# Reading a minibinder's interface with an archaeal inositol monophosphatase

The target is an inositol monophosphatase from Archaea, possibly a single domain of the protein. Its site combines a nonpolar stretch running from helix into loop with a helical surface of leucines and arginines. The binder has 73 residues.

Target sequence: MWTEILREAAEEARRRVMPLLVGRGIPISGDRLSRLKALLDAEAERAVEEVLKRRSVRAHIVSEEAELQLGGGSETRIVVDPVDGTNNLSRGFPLAAVSIAVSETPLFDGVVAALVMNLFTGEAFWAERGAGARWDGRPIFPSGITSLEDALLSVDVSKVGDVKTLEGLLRRGRHLRQLGSAALSLSLIAAGVLDAYVDLRGLIRVVDVAAGLFILREAGGEIHVLGENLGEVELERDRRLSLIASANPPLMEEILRSLGLDTGR

Starting binder: GAEELERQLRRALEDYRAGRLAPNDLVTRTVQIFNAAEKDPAAYRRLLAILKRFKARYGDPIVNFLIELLPPN

Structure prediction before any mutation:
């Protein structure tokens, strides 16, 4: 039920946004680029909201920019990142997504459905609670890569002045990426394509990652949120996290050890 | 010159309206045309007027997006 609604919302956002892209390699000034990013994000958000309204959804909608109540009082909370990876999207780099999660409560533990759609391909990752995760209708599972040196690692270091806390990880990791989309990074771990995602900046918003984290958990991946229990994280506009996600427990242990975070957990 | 850029924009809008040019291609060509006029404020203003007249006549959402993306020079 939810998956059909979320797919419709994501597909409408894709349908309305993709025709607006400027062709790759065409120069765009910094001011015009900023306007493009804002316009694309606003169009995607509007598309998602219109579908949810058309489908008579009753929920509190939470995004980075706004909160909106649809219908009568409901405990249902829908967390939307209408464009995860806006910088990628505006430049035509093909890693940007619509990210939507549905929770029956204000907390992550209440999430019952989620969908992440790649805006460039239209392919979607989704999950429903207790039913595992899927990519294009196929069940997906994280990889069996347990060695930090063999893992395909995504690390987000944008906007930080000091990466010293990551030194152990960076020295051991041989296959490092920074993809510019947390939702797709987490979904790709769920699908066994990527092996881990590390973001210790404390800057990633719950809006950015709620769907990807739920999909990964349903696929059987590992999640470590620094200083917090993931299930108790509030699904609010200003909520931010530091987190590590990995394909499996042995890889998580390797990552934590490399970062000096091995607390015996 | 400026007259050539105006002809290119009118052609792109005609092709778009006729279904011969996809929305993404209209966006790309229009940005290219405006880039070429960036150092000629008079040409830039005339190109913007072409977009505004097209929007006023047809109410097209892609052209409205372009007007918002390409503010007065």

Every structure and outcome here is a computed prediction, and nothing has been measured.

At the start, the binder's helix 2 lies along the target's Pro19, Leu20, Val22, Gly23, Ile26 and Pro27. Helix 4 meets the target's Leu20, Arg32, Arg35, Leu36 and Leu39. Each variant is compared with the baseline, the best design so far. Residues belong to the binder unless marked as the target's.

## Helices 2 and 4 at the site

Q: What does p.Glu68Lys, a charge reversal in helix 4, do?

A: It scores level with the baseline and is not kept. Both side chains rest on target Leu39, although a backbone hydrogen bond to target Arg35 disappears. The sign of the charge seems to matter little, perhaps because either residue offers the leucine a stretch of hydrocarbon.

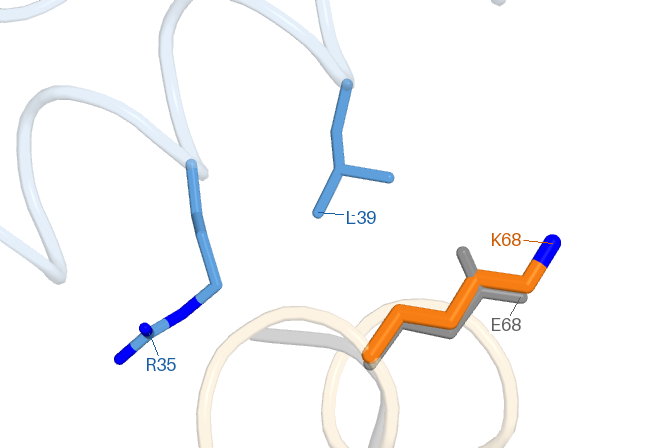
The p.Glu68Lys substitution beside target Arg35 and Leu39, with the old side chain gray, the new one orange and target residues blue. Each close-up shows one of several predicted models, with close polar atoms joined by dashes; the text follows the consensus of the predictions, so the two can differ.

Q: How does p.Val31Ile in helix 2 fare?

A: It scores about the same, so valine stays. Isoleucine touches target Val22 just as valine does. It preserves the branch next to the backbone, and its extra carbon finds no new partner.

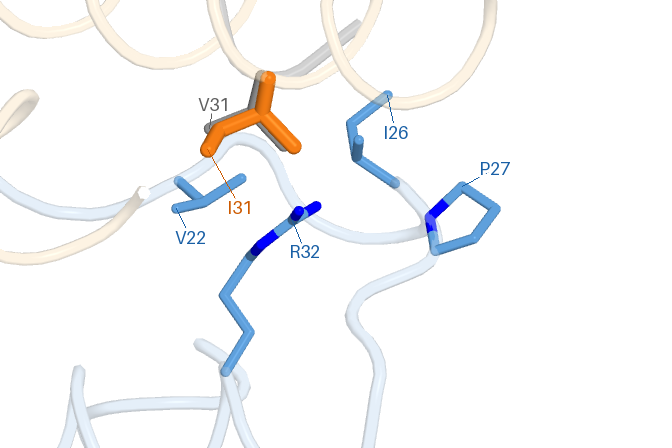
Close-up of p.Val31Ile with target Val22, Ile26, Pro27 and Arg32.

Q: What follows from p.Phe65Met in helix 4?

A: The variant scores far below the baseline. Phenylalanine spans target Leu20, Leu36 and Leu39, whereas methionine reaches only the first. Thr28 also stops packing against target Gly23. A slim, flexible chain apparently cannot cover these leucines as a broad ring does.

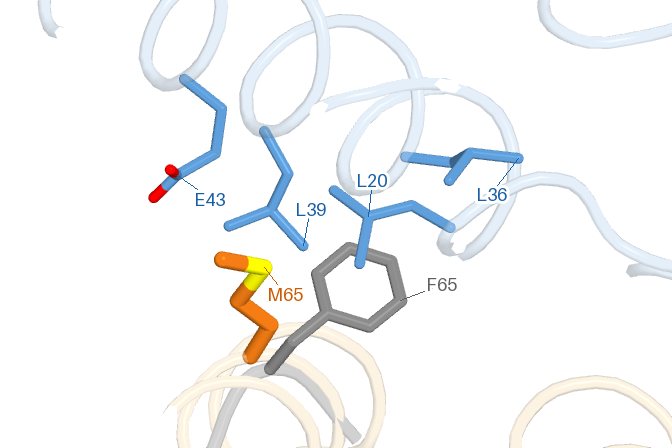
Close-up of p.Phe65Met with target Leu20, Leu36, Leu39 and Glu43.

Q: What happens with p.Pro23Phe in helix 2?

A: This one lands far below the baseline. Proline sits against target Pro19, but with phenylalanine the prediction settles on no reliable arrangement of the complex. The larger ring may crowd the target, or proline may help shape the helix; there are no new contacts to decide between these ideas.

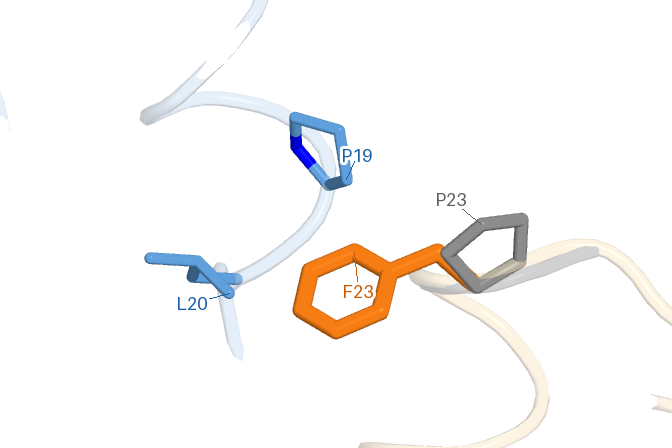
The p.Pro23Phe variant laid onto the earlier design's pose, with target Pro19 and Leu20.

Q: Where does p.Val31Leu place the design?

A: It scores below the baseline. Leucine still touches target Val22, so the contacts alone do not explain the drop. Since isoleucine is the same size and is tolerated, shape is a likelier cause than bulk: leucine branches one carbon farther from the backbone.

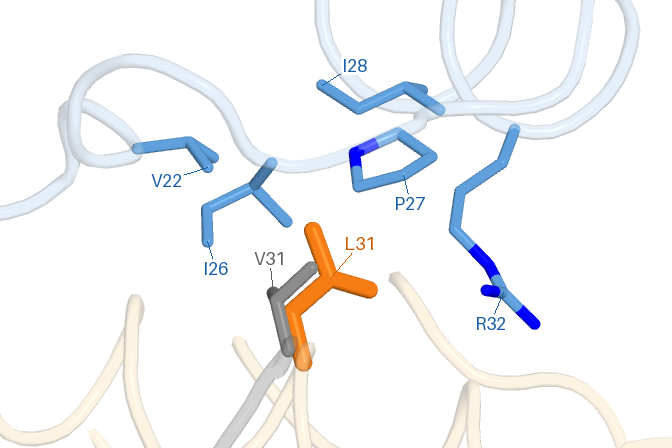
Close-up of p.Val31Leu with target Val22, Ile26, Pro27, Ile28 and Arg32.

Q: What is the effect of p.Asn35Trp in helix 2?

A: The design falls far below the baseline. Asparagine hydrogen-bonds to target Arg32 and the backbone of target Pro27. Tryptophan trades those bonds for packing against target Ile26, Pro27, Ile28 and Arg32, while Phe65 loses target Leu36. The bulky ring may wedge the helices out of position, so touching more residues need not mean fitting better.

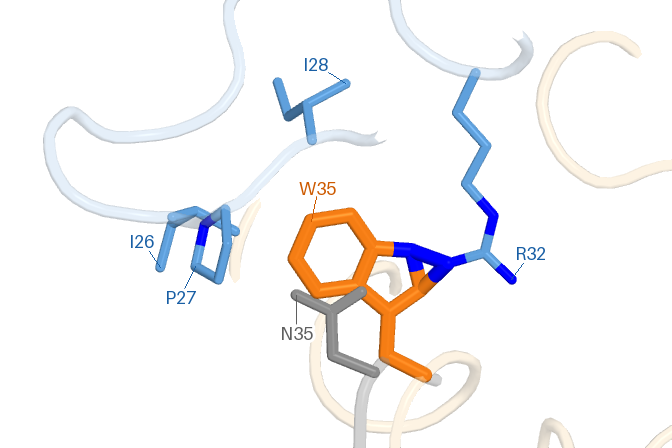
Close-up of p.Asn35Trp with target Ile26, Pro27, Ile28 and Arg32.

Q: How does the polar substitution p.Val31Gln compare?

A: It scores far below the baseline. Where valine leans on target Val22, glutamine leaves the complex without a dependable predicted position. An amide is probably costly to bury against a nonpolar neighbour. Taken together, the variants here suggest a preference for a nonpolar side chain branched close to the backbone.

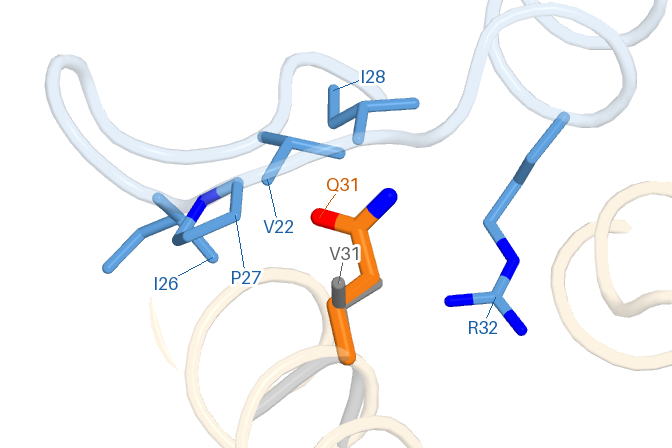
The p.Val31Gln variant laid onto the earlier design's pose, with target Val22, Ile26, Pro27, Ile28 and Arg32.

## Helix 1

Q: What does p.Glu6Ile change?

A: The variant ties with the baseline, near enough, and is set aside. Neither residue makes a lasting contact with the target, so the added nonpolar surface has nothing there to pack against.

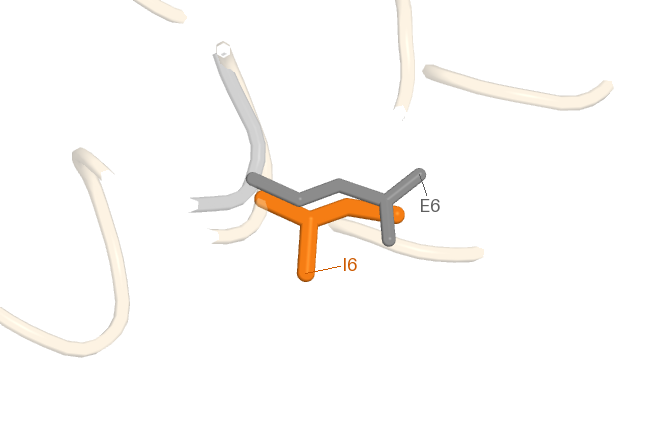
Close-up of p.Glu6Ile, with no target residue near enough to draw.

## Around the target's arginines and leucines

Q: How does p.Leu70Phe in helix 4 turn out?

A: It scores above the baseline and takes its place. Phenylalanine, like leucine, lies against target Arg32, whose flat charged group can suit an aromatic ring. Elsewhere, Phe65 now reaches target Leu40, while Asn35 loses its hydrogen bond to target Arg32. The gain may owe as much to this resettling as to the ring itself.

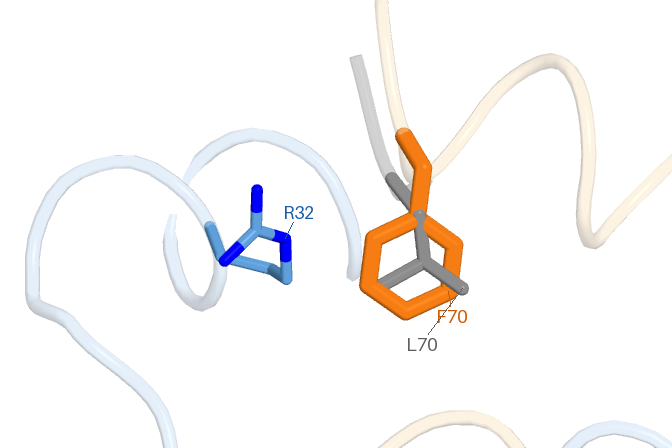
Close-up of p.Leu70Phe with target Arg32.

Q: What comes of p.Phe70Gly, which removes that side chain?

A: It scores about level with the new baseline, and phenylalanine stays. Glycine replaces the packing with a backbone hydrogen bond to target Arg32, which Phe34 now touches. The backbones of Leu69 and Pro71 bond to target Arg35. In exchange, packing is lost between Pro23 and target Pro19, Phe65 and target Leu40, and Leu69 and target Arg35. The ring is dispensable, apparently because backbone bonds offer another way to engage the arginines.

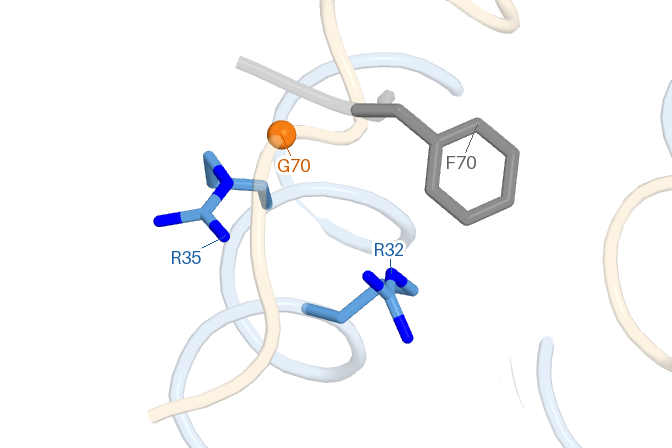
Close-up of p.Phe70Gly with target Arg32 and Arg35.

Q: What does p.Phe65Leu do to this baseline?

A: The variant scores below it. Leucine keeps target Leu20 and Leu39 but gives up target Leu36 and Leu40, touching target Glu43 instead. Val27 loses target Val22, and Leu69 loses target Leu39, although Asn35 regains its bond to target Arg32. As with methionine, being nonpolar seems insufficient without the ring's breadth.

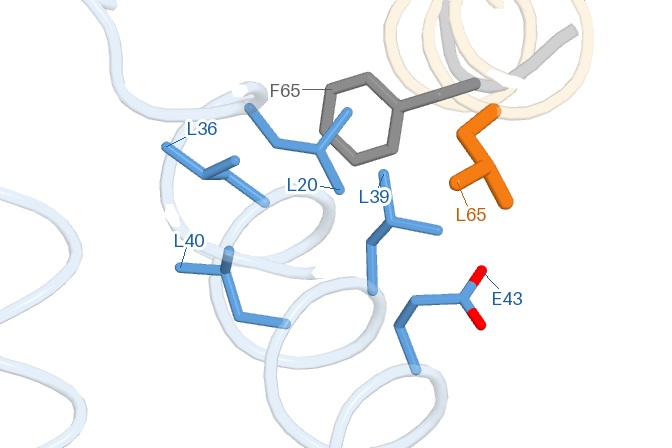
Close-up of p.Phe65Leu with target Leu20, Leu36, Leu39, Leu40 and Glu43.

Q: How does p.Asn35Asp fare?

A: There is no clear change in how it scores, so asparagine remains. Aspartate forms a salt bridge with target Arg32 in place of the bond to the backbone of target Pro27. Ile62 picks up target Leu20, but Val27 and Val31 both lose target Val22. These changes plausibly cancel, with a small polar residue fitting where tryptophan does not.

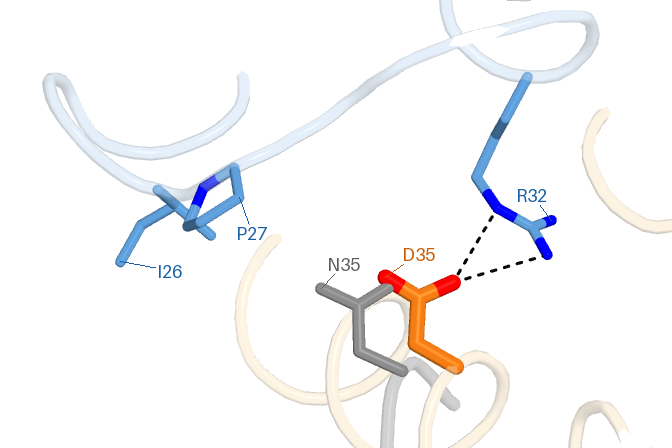
Close-up of p.Asn35Asp with target Ile26, Pro27 and Arg32.

Q: What about p.Pro71Lys, in the loop after helix 4?

A: It scores above the baseline and is carried forward alongside Phe70. Proline packs against target Arg35, whereas lysine hydrogen-bonds to it through the backbone. Asn73 also bonds to that arginine, and the starting design's bond from Tyr44 to target Arg32 reappears. Charge attraction cannot explain lysine beside arginine; more likely, removing proline's constraint lets the tail settle into a better arrangement.

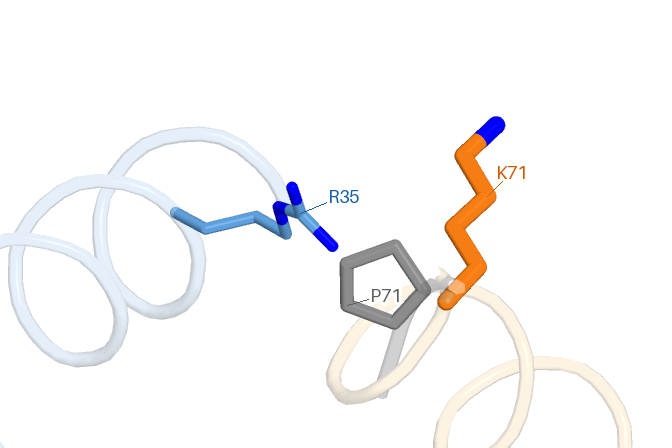
Close-up of p.Pro71Lys with target Arg35.

## Helices 1 and 2

Q: What happens with p.Ile33Val in helix 2?

A: It scores much like the baseline and is not retained. Neither side chain consistently touches the target, and the helix appears to tolerate one carbon fewer.

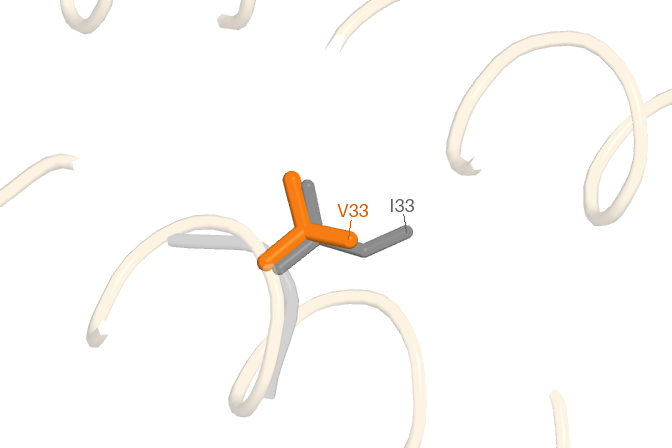
Close-up of p.Ile33Val, with no target residue within drawing range.

Q: How does reversing a charge in helix 1 with p.Arg10Glu play out?

A: The two designs score about equally, so arginine stays. Position 10 has no regular target partner either way. Leu69 stops packing against target Arg35, without an evident cost.

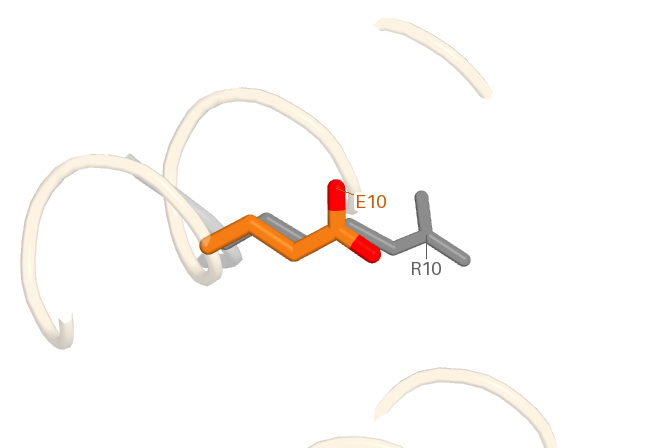
Close-up of p.Arg10Glu, with no target residue close enough to show.

Q: What does p.Gln32Glu in helix 2 bring?

A: It scores on a par with the baseline, which stands. Glutamate rests against target Ile26 as glutamine does. The contact probably relies on the carbons they share, leaving the polar tip free to vary.

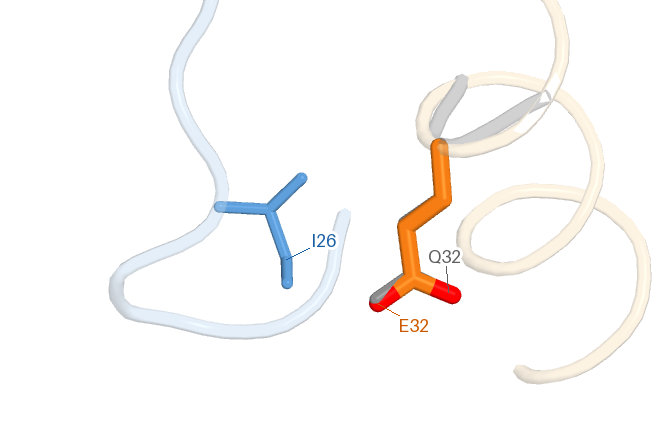
Close-up of p.Gln32Glu with target Ile26.

Q: Where does p.Glu6Phe leave the design?

A: It stays roughly level, and glutamate is retained. Like isoleucine at this helix 1 position, phenylalanine finds no persistent contact with the target.

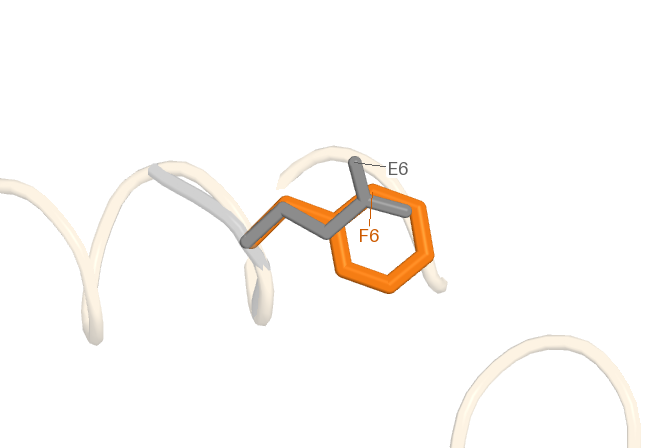
Close-up of p.Glu6Phe, with no target residue near enough to appear.

## Helix 4 and the target's leucines

Q: How does p.Phe65Leu fare with Lys71 present?

A: It scores far below the baseline, so phenylalanine stays. Of the ring's partners, target Leu20, Leu36, Leu39 and Leu40, leucine keeps only the first, and it again touches target Glu43. Val27 also loses target Val22. The drop is larger than before, perhaps because the new side chain now misses target Leu39 too.

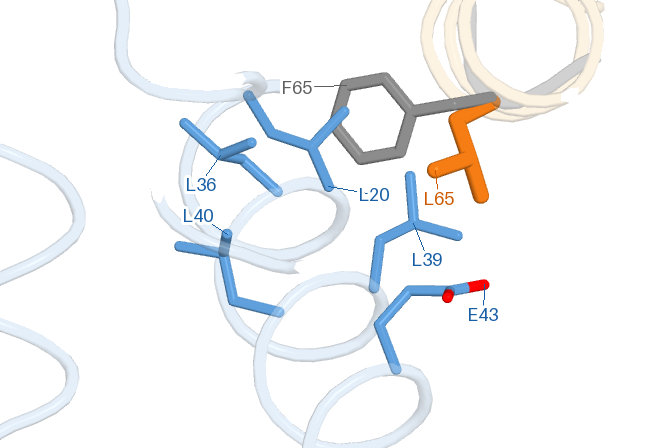
Close-up of p.Phe65Leu in the Lys71 design, with target Leu20, Leu36, Leu39, Leu40 and Glu43.

## What this target wants from a binder

The best design carries p.Leu70Phe/p.Pro71Lys. It scores far above the starting design, and its interface is predicted with confidence.

Final binder: GAEELERQLRRALEDYRAGRLAPNDLVTRTVQIFNAAEKDPAAYRRLLAILKRFKARYGDPIVNFLIELFKPN

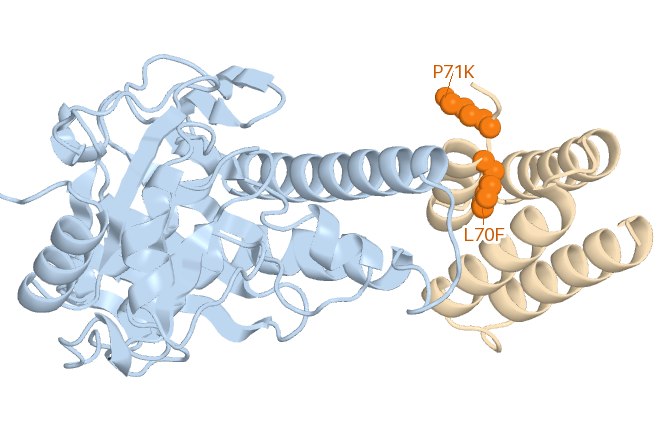
The whole final complex, with the target pale blue, the binder pale orange and the side chains changed from the start as orange spheres.

The predictions favor a broad aromatic ring at position 65, covering target Leu20, Leu36, Leu39 and Leu40, with Leu69 packing alongside. In helix 2 they favor proline at 23 against target Pro19, valine or isoleucine at 31 against target Val22, and a small polar residue at 35. Asn24 and Thr28 bond to the target's backbone and Val27 adds packing, though none of these is varied.

Around target Arg32 and Arg35, the predictions favor backbone hydrogen bonds from the end of helix 4 and the tail, with lysine preferred to proline at 71. Phenylalanine improves on leucine at 70, although glycine does about as well. Positions 6, 10, 32, 33 and 68 tolerate the substitutions tried, without gain.

The changes to avoid, by these predictions, are methionine or leucine at 65, leucine or glutamine at 31, and bulky aromatic rings at 23 and 35.